Target, the DUF3768 domain-containing protein from Alphaproteobacteria: MSTLDTDRDALQEMQDEHTARIRELNDAFRTRTGLIAPWIALGELVITRGVAAHGNDFINRALEEVRAFSEFTESNDPWGEHDFGVFALDGVTLNWKVDCYDEERETASPDASDPAQTRRVLTVMLAEEY

Starting antibody Fv, numbered sequentially along each chain: VH: QVQLVQSGAEVKKPGASVKVSCKASGYGFNSYLINWMRQAPGQGLEWMGWIRVDRGRTTYADKFQGRVTFTLDTSISTAYMELSRLRSDDTAVYYCARSDIHGPLPRIVTIWGQGTLVTVSS VL: DVVMTQSPLSLPVTLGQPASISCRSSQSVVDSDGNILLHWYLQKPGQSPQLLIYEASNRASGVPDRFSGSGSGTDFTLKISRVEAEDVGVYYCMQTSPDSGTFGQGTKLEIK

A model of the two together, with the target as the first chain:
């Protein structure tokens, strides 16, 4: 096994561990429980206008679907970060996503595996709003 | 307006390297993938790979693995493609193009740069 | 490796007449979630390619309804109901997968 092959394997393992950490943080953020109003006030949860128009019961049920979402595949989650999903509720197709911003929420986090540098936002939207 | 503007045409000798730039404007650069394609004169399109901008993670088509490197300078919203050990059959127009990170299907390539002609001749 | 094969490679058409382009993949381009990973692009003379149809049958924004796409599995068709002068160019089908992309060879549409 050459030195170049060993270096490539080590780099891949570091990338996999980094991805797994991001995935763990995204999963923890998405599956949290509690009242949604405080999360909206903190800027941690965004419910789009199209979703909100369906009413509070629909919003709450949509969030339960988001919390329970577990059907990640290589096709729908090729990066392995668990940061996006598609689901249906009452015949309406919705998306959810977790975005990892910098502390000012202006651009991408410098390192999404580091909570100190990262502000996560969960967005729930209609598929057509994506 | 959303656009991708690429660097100008290049003439290279066999064995050299070329680095093509792709500057984005009019959208949030960090929220997308940048794809790279090429098109040899009179021939069809060929996908070379992509880079996920917010993570700097790359996927290279097998044909180019080991010869191509995608890099970024996010401070100026610019992506780069460097192709090494050039051969005459690397003569082509090289394109960058944007696609969405999320919504794993389809990864639709929607906004294309104007193309950069790279000519490899002795 | 997915191979995408288009036919015909050259398509002269009388203005106002229909046109049909076939694309066949060497293996299914439908993923495990049922999404069809097949798209169509048009490259007009001297221009960069532009998206025409995504996921086999959905028209991109601004694409006239005379363009339609259909098919499943490995066999796909792009149809133009009435060819206009602005439709001249090379049409490509493209498959995408989580770690690759493949274009067909292209079909050059010309007005005869």
């Amino acid at each position: 096994m050459s030195t170049l092959d060993t270096d490539r394997d080590a780099l891949q393992e570091m990338q996999d561990e980094h991805t797994a950490r991001i995935r763990e943080l995204n999963d923890a953020f998405r599956t949290r429980t509690g009242l949604i109003a405080p999360w909206i006030a903190l800027g941690e949860l965004v419910i789009t206008r199209g979703v909100a128009a369906h009413g509070n019961d629909f919003i709450n049920r949509a969030l339960e679907e988001v919390r329970a979402f577990s059907e990640f595949t290589e096709s729908n989650d090729p990066w392995g970060e668990h940061d996006f999903g598609v689901f249906a509720l009452d015949g309406v197709t919705l998306n959810w996503k977790v975005d990892c911003y910098d502390e000012e929420r202006e651009t991408a986090s410098p390192d999404a595996s580091d909570p100190a540098q990262t502000r996560r936002v969960l967005t729930v939207m209609l598929a057509e709003e994506y | 307006q959303v656009q991708l503007v690429q660097s100008g045409a290049e003439v290279k000798k066999p064995g050299a390297s070329v680095k093509v730039s792709c500057k984005a404007s009019g959208y949030g650069f960090n929220s997308y993938l940048i794809n790279w394609m090429r098109q040899a004169p009179g021939q069809g399109l060929e996908w070379m790979g992509w880079i996920r901008v917010d993570r700097g993670r790359t996927t290279y088509a097998d044909k180019f693995q080991g010869r191509v490197t995608f890099t970024l300078d996010t401070s100026i919203s610019t992506a780069y493609m460097e192709l090494s050990r050039l051969r005459s059959d690397d003569t082509a127009v090289y394109y960058c193009a944007r696609s969405d990170i999320h919504g794993p299907l389809p990864r639709i390539v929607t906004i294309w740069g104007q193309g950069t002609l790279v000519t490899v001749s002795s | 490796d997915v191979v995408m094969t288009q036919s015909p490679l050259s398509l002269p058409v009388t203005l106002g007449q229909p046109a049909s382009i076939s694309c066949r993949s060497s293996q299914s381009v439908v993923d495990s979630d049922g999404n069809i990973l097949l798209h169509w692009y048009l490259q007009k003379p001297g221009q960069s390619p532009q998206l025409l149809i995504y996921e086999a049958s959905n028209r991109a924004s601004g694409v006239p309804d005379r363009f339609s796409g259909s098919g499943s599995g490995t066999d796909f068709t792009l149809k133009i109901s009435r060819v206009e002068a602005e439709d001249v160019g090379v049409y490509y089908c493209m498959q995408t997968s989580p770690d690759s992309g493949t274009f067909g060879q292209g079909t050059k549409l010309e007005i005869k």

All structures and binding outcomes here were predicted by computer, not measured.

## Step 1: a CDR-H3 proline

Heavy P104A left predicted affinity essentially unchanged, so the starting design remained the baseline. The proline had only grazed target S75 and F84, and alanine made no lasting contact. Although light D33 lost its hydrogen bond to target N76, the proline ring appeared to contribute little.

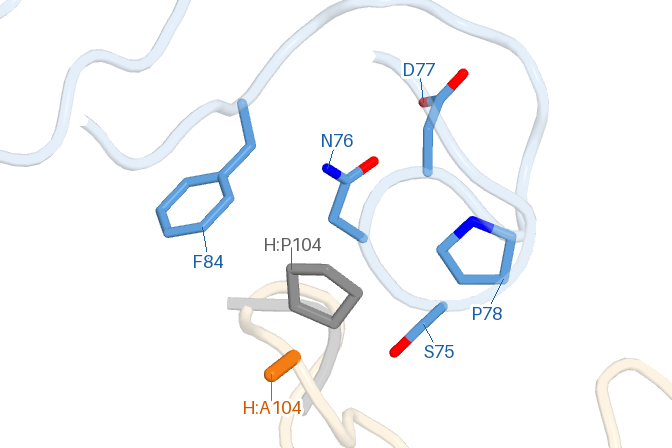
Heavy P104A, with the old side chain gray, the new one orange, and target residues including S75 and F84 blue. In every panel, a dashed line is a polar contact in that particular model; some don't hold up in repeat predictions, and the text doesn't count them.

## Step 2: CDR-H2 and CDR-H3

The calculation strongly disfavored heavy D54N/S99Q/G103R/L105G. The new arginine rested against target N76 and F84, but heavy H102 no longer packed against target D83, nor heavy R57 against target W79. The other mutated residues had little or no contact before or after. A bulky replacement for glycine may have distorted CDR-H3, though no mutation was isolated.

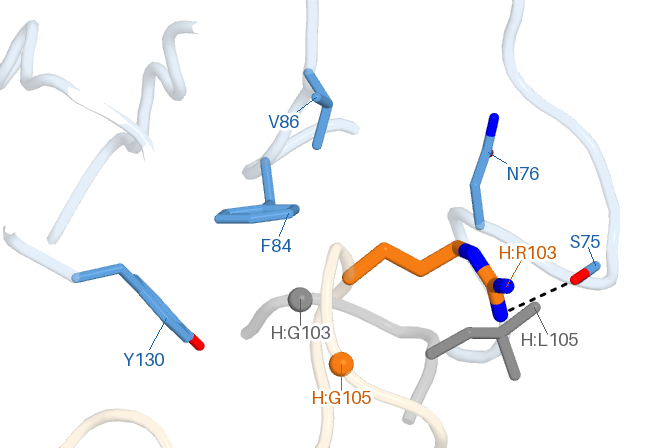
Heavy G103R/L105G with target S75, N76, F84 and Y130.

## Step 3: CDR-H2, CDR-H3 and CDR-L1

Predicted affinity fell sharply with heavy R57E/G103P/L105Y and light S32T. Heavy R57 had lain against target W79, whereas glutamate brought a negative charge close to target E81, a plausible source of repulsion. The binder shifted position. Heavy P103 met target N76 and F84, and light T32 hydrogen-bonded to target E74, but these gains evidently did not compensate.

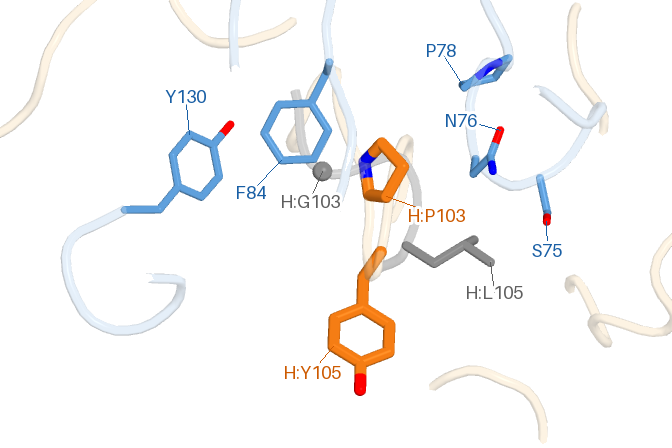
Heavy G103P/L105Y with target S75, N76, P78 and F84.

## Step 4: a CDR-H2 arginine

Heavy R52W alone was strongly disfavored. The arginine had rested on target W79 while forming salt bridges with target E81 and D83; with tryptophan, the binder could not be placed reliably. Arginine suits an aromatic ring flanked by acids because it offers both a flat surface and a positive charge. Lost charge, added bulk or both probably explained the fall.

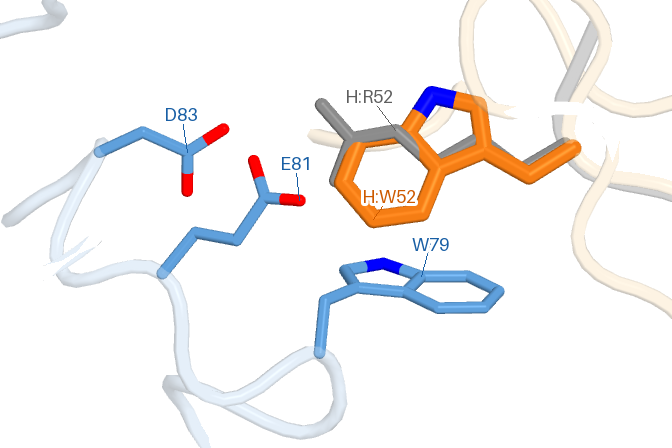
Heavy R52W with target W79, E81 and D83.

## Step 5: a CDR-H1 serine

Predicted affinity rose with heavy S31D, which entered the baseline. Serine had made no stable contact, and aspartate sat near the similarly charged target D99, so the local chemistry did not explain the gain. Elsewhere the changes were mixed. Heavy R55 gained packing against target E81, while heavy H102 lost packing against target D83. Light D33 traded a hydrogen bond to target N76 for one to target S75, to which light D31 no longer bonded.

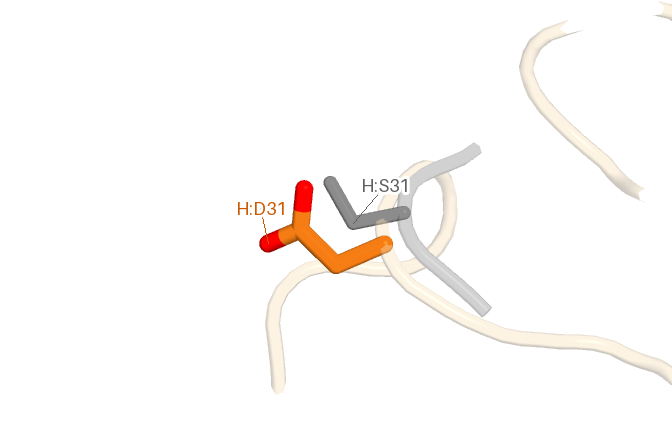
Heavy S31D, with no target residue near enough to draw.

## Step 6: CDR-H1, CDR-H3 and CDR-L1

Heavy N30L/S99A/P106L with light D31N was favored by the calculation and became the baseline. Heavy L30 replaced a hydrogen bond to target T107 with packing across T107 and A108. Heavy L106 reached target P78, a nonpolar contact the proline had lacked, while heavy position 99 stayed off the interface. Light D31 had leaned on target S75; the neutral asparagine hydrogen-bonded to it and lay against the acidic target E74.

Target W79 also changed partners, losing heavy R57 but gaining heavy H102, heavy R107 and a backbone hydrogen bond from heavy I101. Closer engagement by CDR-H3 may have helped, but the credit could not be divided among the mutations.

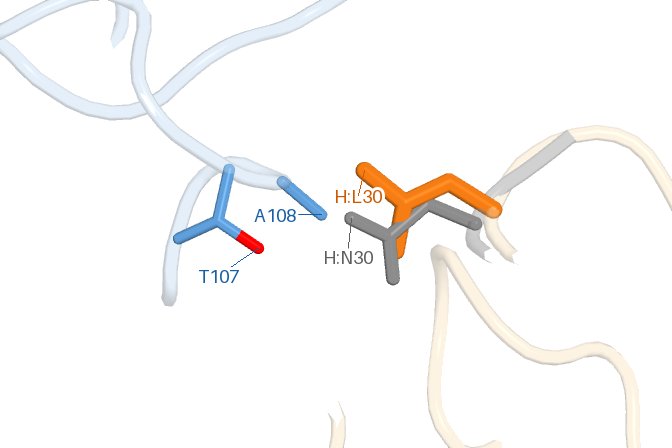
Heavy N30L with target T107 and A108.

## Step 7: charges in both chains

With heavy R52Y/R57S/L106K and light N31E, predicted affinity dropped steeply. No dependable complex emerged, leaving only the old contacts as a guide. Tyrosine could not reproduce the salt bridges of heavy R52, echoing step 4. Lysine in place of the leucine on target P78, and glutamate beside target E74, may have added to the cost.

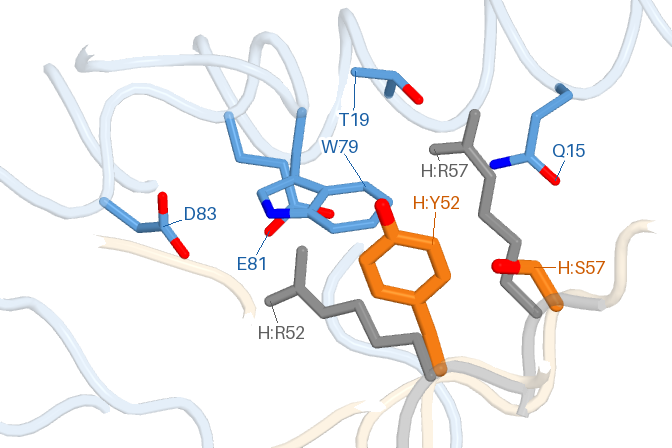
Heavy R52Y/R57S laid onto the baseline pose, with target Q15, W79, E81 and D83.

## Step 8: larger side chains

Heavy L33W/I101L/R107W with light D33H was heavily disfavored, and the binding geometry became uncertain. The original heavy residues had all contacted target W79, where tryptophans might have caused crowding. Light D33 had hydrogen-bonded to side chains and backbone along target T73 to S75, a network that histidine would probably struggle to reproduce.

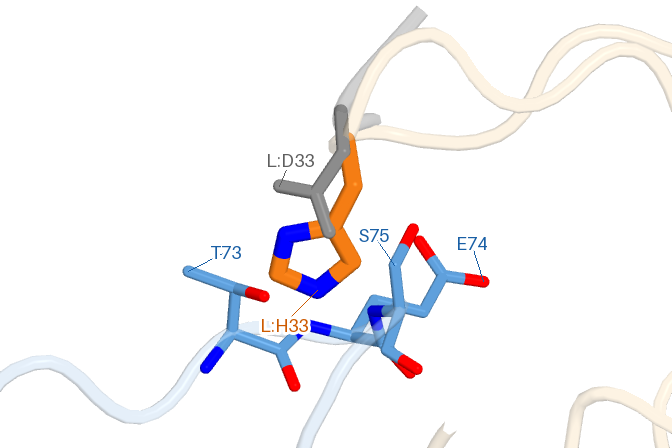
Light D33H laid onto the baseline pose, with target T73, E74 and S75.

## Step 9: across the heavy CDRs

A large fall in predicted affinity followed heavy D31E/W50I/D54F/H102L. The variant had no trustworthy placement on the target. Heavy H102 had packed against target W79 and F84 and hydrogen-bonded to target D83, a bond a leucine side chain cannot make. Heavy W50 had also touched target W79, and the cause could not be assigned to any one mutation.

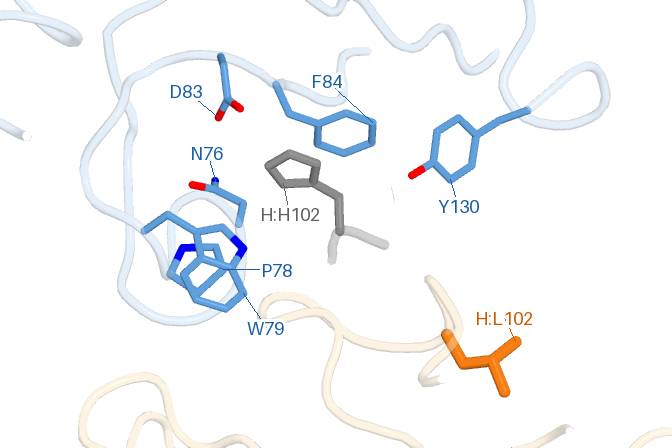
Heavy H102L laid onto the baseline pose, with target W79, D83, F84 and Y130.

## Step 10: glycine and proline exchanges

The calculation weighed heavily against heavy L33F/R57G/I101P/G103A and gave no reliable arrangement of the complex. Heavy I101 had engaged target W79 through packing and a backbone hydrogen bond, which proline's constrained backbone could have disrupted. Extra bulk at heavy 33 and 103 may also have mattered, while heavy R57 had only brushed the target.

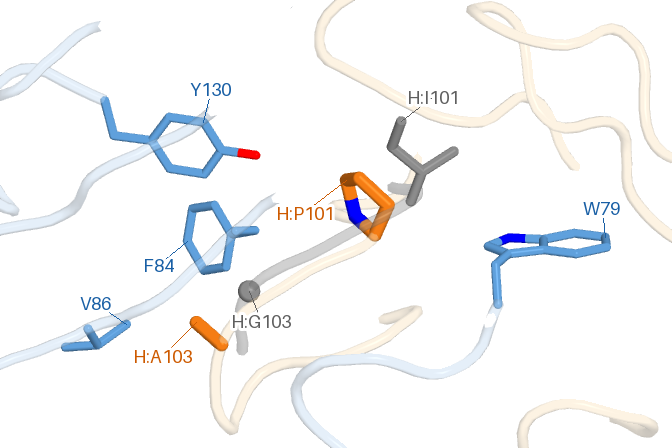
Heavy I101P/G103A with target W79, F84, V86 and Y130.

## Step 11: CDR-H2, CDR-L2 and CDR-L3

Heavy W50A/D54N with light A60F/T96Q raised predicted affinity, and the set was carried forward. Alanine gave up the contact of heavy W50 with target W79, and heavy H102 lost its packing there too. Heavy position 54 still only skimmed target A108 and S109, and neither light position made a steady contact. The contacts did not explain the gain, but heavy W50 was dispensable in this combination.

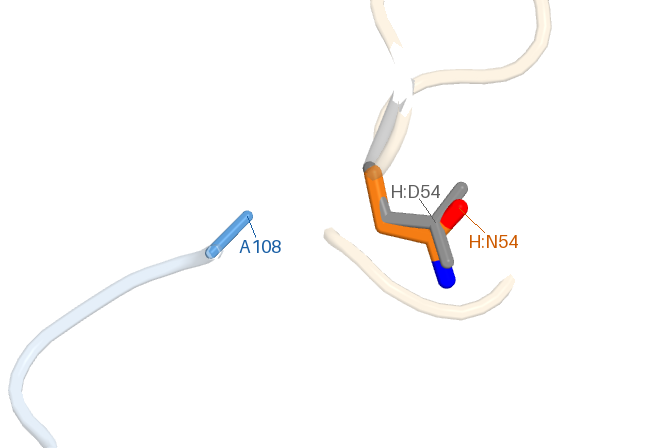
Heavy D54N with target A108.

## Step 12: relocating an arginine

Predicted affinity fell far below the new baseline with heavy L33Y/R52M/I101R and light N31L. Methionine kept contact with target W79 but lost the salt bridges to target E81 and D83. Heavy R101 paired with target D83, giving up the isoleucine's hold on target W79, from which heavy R107 also parted. Heavy Y33 gained a hydrogen bond to that tryptophan, while light L31 exchanged the bond to target S75 for packing. Alongside steps 4 and 7, this suggested that heavy 52 needed charge as well as packing.

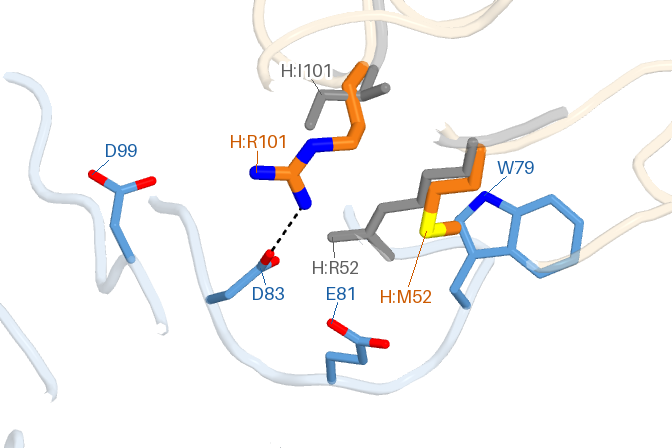
Heavy R52M/I101R with target W79, E81, D83 and D99.

## Step 13: aromatic and polar substitutions

Heavy L30F/R55K/R107Y with light D33N was strongly disfavored, leaving the new contacts unresolved. Lysine retained the charge that had paired heavy R55 with target E81, but not its geometry, and asparagine removed the carboxylate facing target T73 to S75. Either could have mattered, as could the aromatic rings introduced near target T107 and W79.

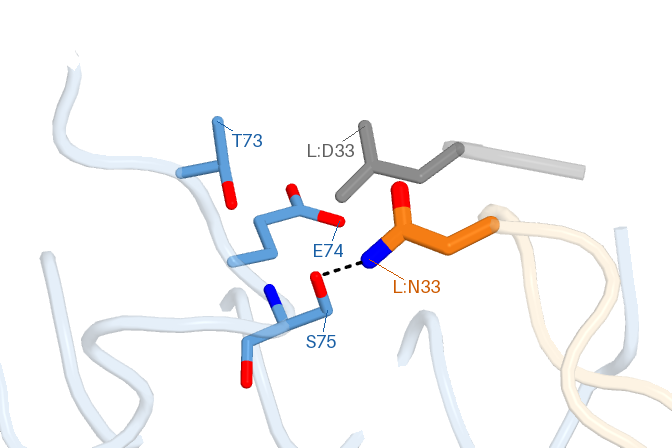
Light D33N with target T73, E74 and S75.

## Step 14: CDR-H3 and CDR-L1

Heavy H102L/R107W with light N31D/D33S sent predicted affinity sharply down, and the baseline stood. No convincing complex was obtained. The original residues had held target D83 and F84 through heavy H102, target W79 through heavy R107, and target T73 to S75 through the light pair, so several patches were probably weakened together.

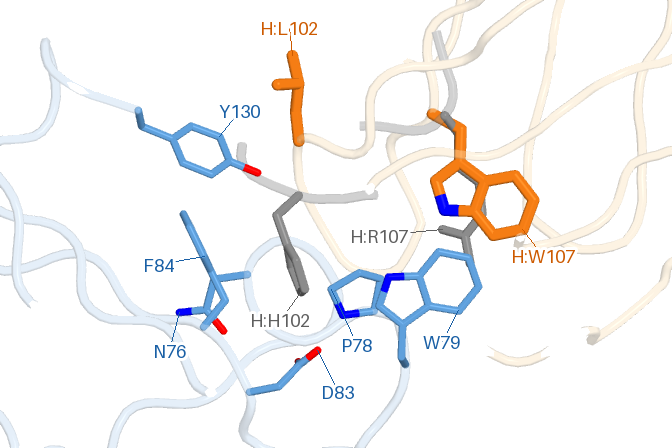
Heavy H102L/R107W laid onto the baseline pose, with target P78, W79, D83 and F84.

## The resulting design

The best design was that of step 11, with predicted affinity far above the start. It carried heavy N30L/S31D/W50A/D54N/S99A/P106L and light D31N/A60F/T96Q, and its interface was modelled with confidence.

Final sequence: VH: QVQLVQSGAEVKKPGASVKVSCKASGYGFLDYLINWMRQAPGQGLEWMGAIRVNRGRTTYADKFQGRVTFTLDTSISTAYMELSRLRSDDTAVYYCARADIHGPLLRIVTIWGQGTLVTVSS VL: DVVMTQSPLSLPVTLGQPASISCRSSQSVVNSDGNILLHWYLQKPGQSPQLLIYEASNRFSGVPDRFSGSGSGTDFTLKISRVEAEDVGVYYCMQQSPDSGTFGQGTKLEIK

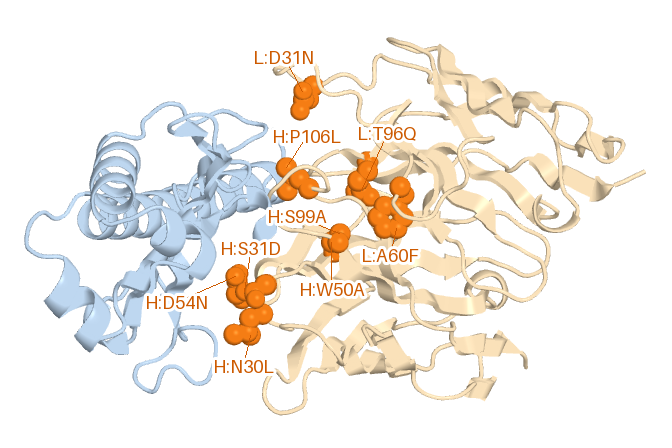
The final complex, with the target pale blue, the binder pale orange and the mutated side chains as orange spheres.

## What this target wants

The predictions favored surrounding target W79 with aliphatic side chains at heavy 33 and 101 and arginines at heavy 52 and 107. The neighboring acids, target E81 and D83, were met by heavy R52 and R55 and a hydrogen-bonding heavy H102. Heavy R52 had the firmest support, since the others were changed only in combinations.

On the flanks, the favored designs placed leucines at heavy 30, against target T107 and A108, and at heavy 106, against target P78. Small polar residues, light N31, S32, D33 and N35, hydrogen-bonded along target T73 to S75. Heavy D31 was also favored, for no evident reason.

Above all, the predictions argued against replacing heavy R52 with a neutral residue. More tentatively, they disfavored aromatics at heavy 33 or 107, an acid at heavy 57, and the replacement of heavy I101, H102, G103 or light D33.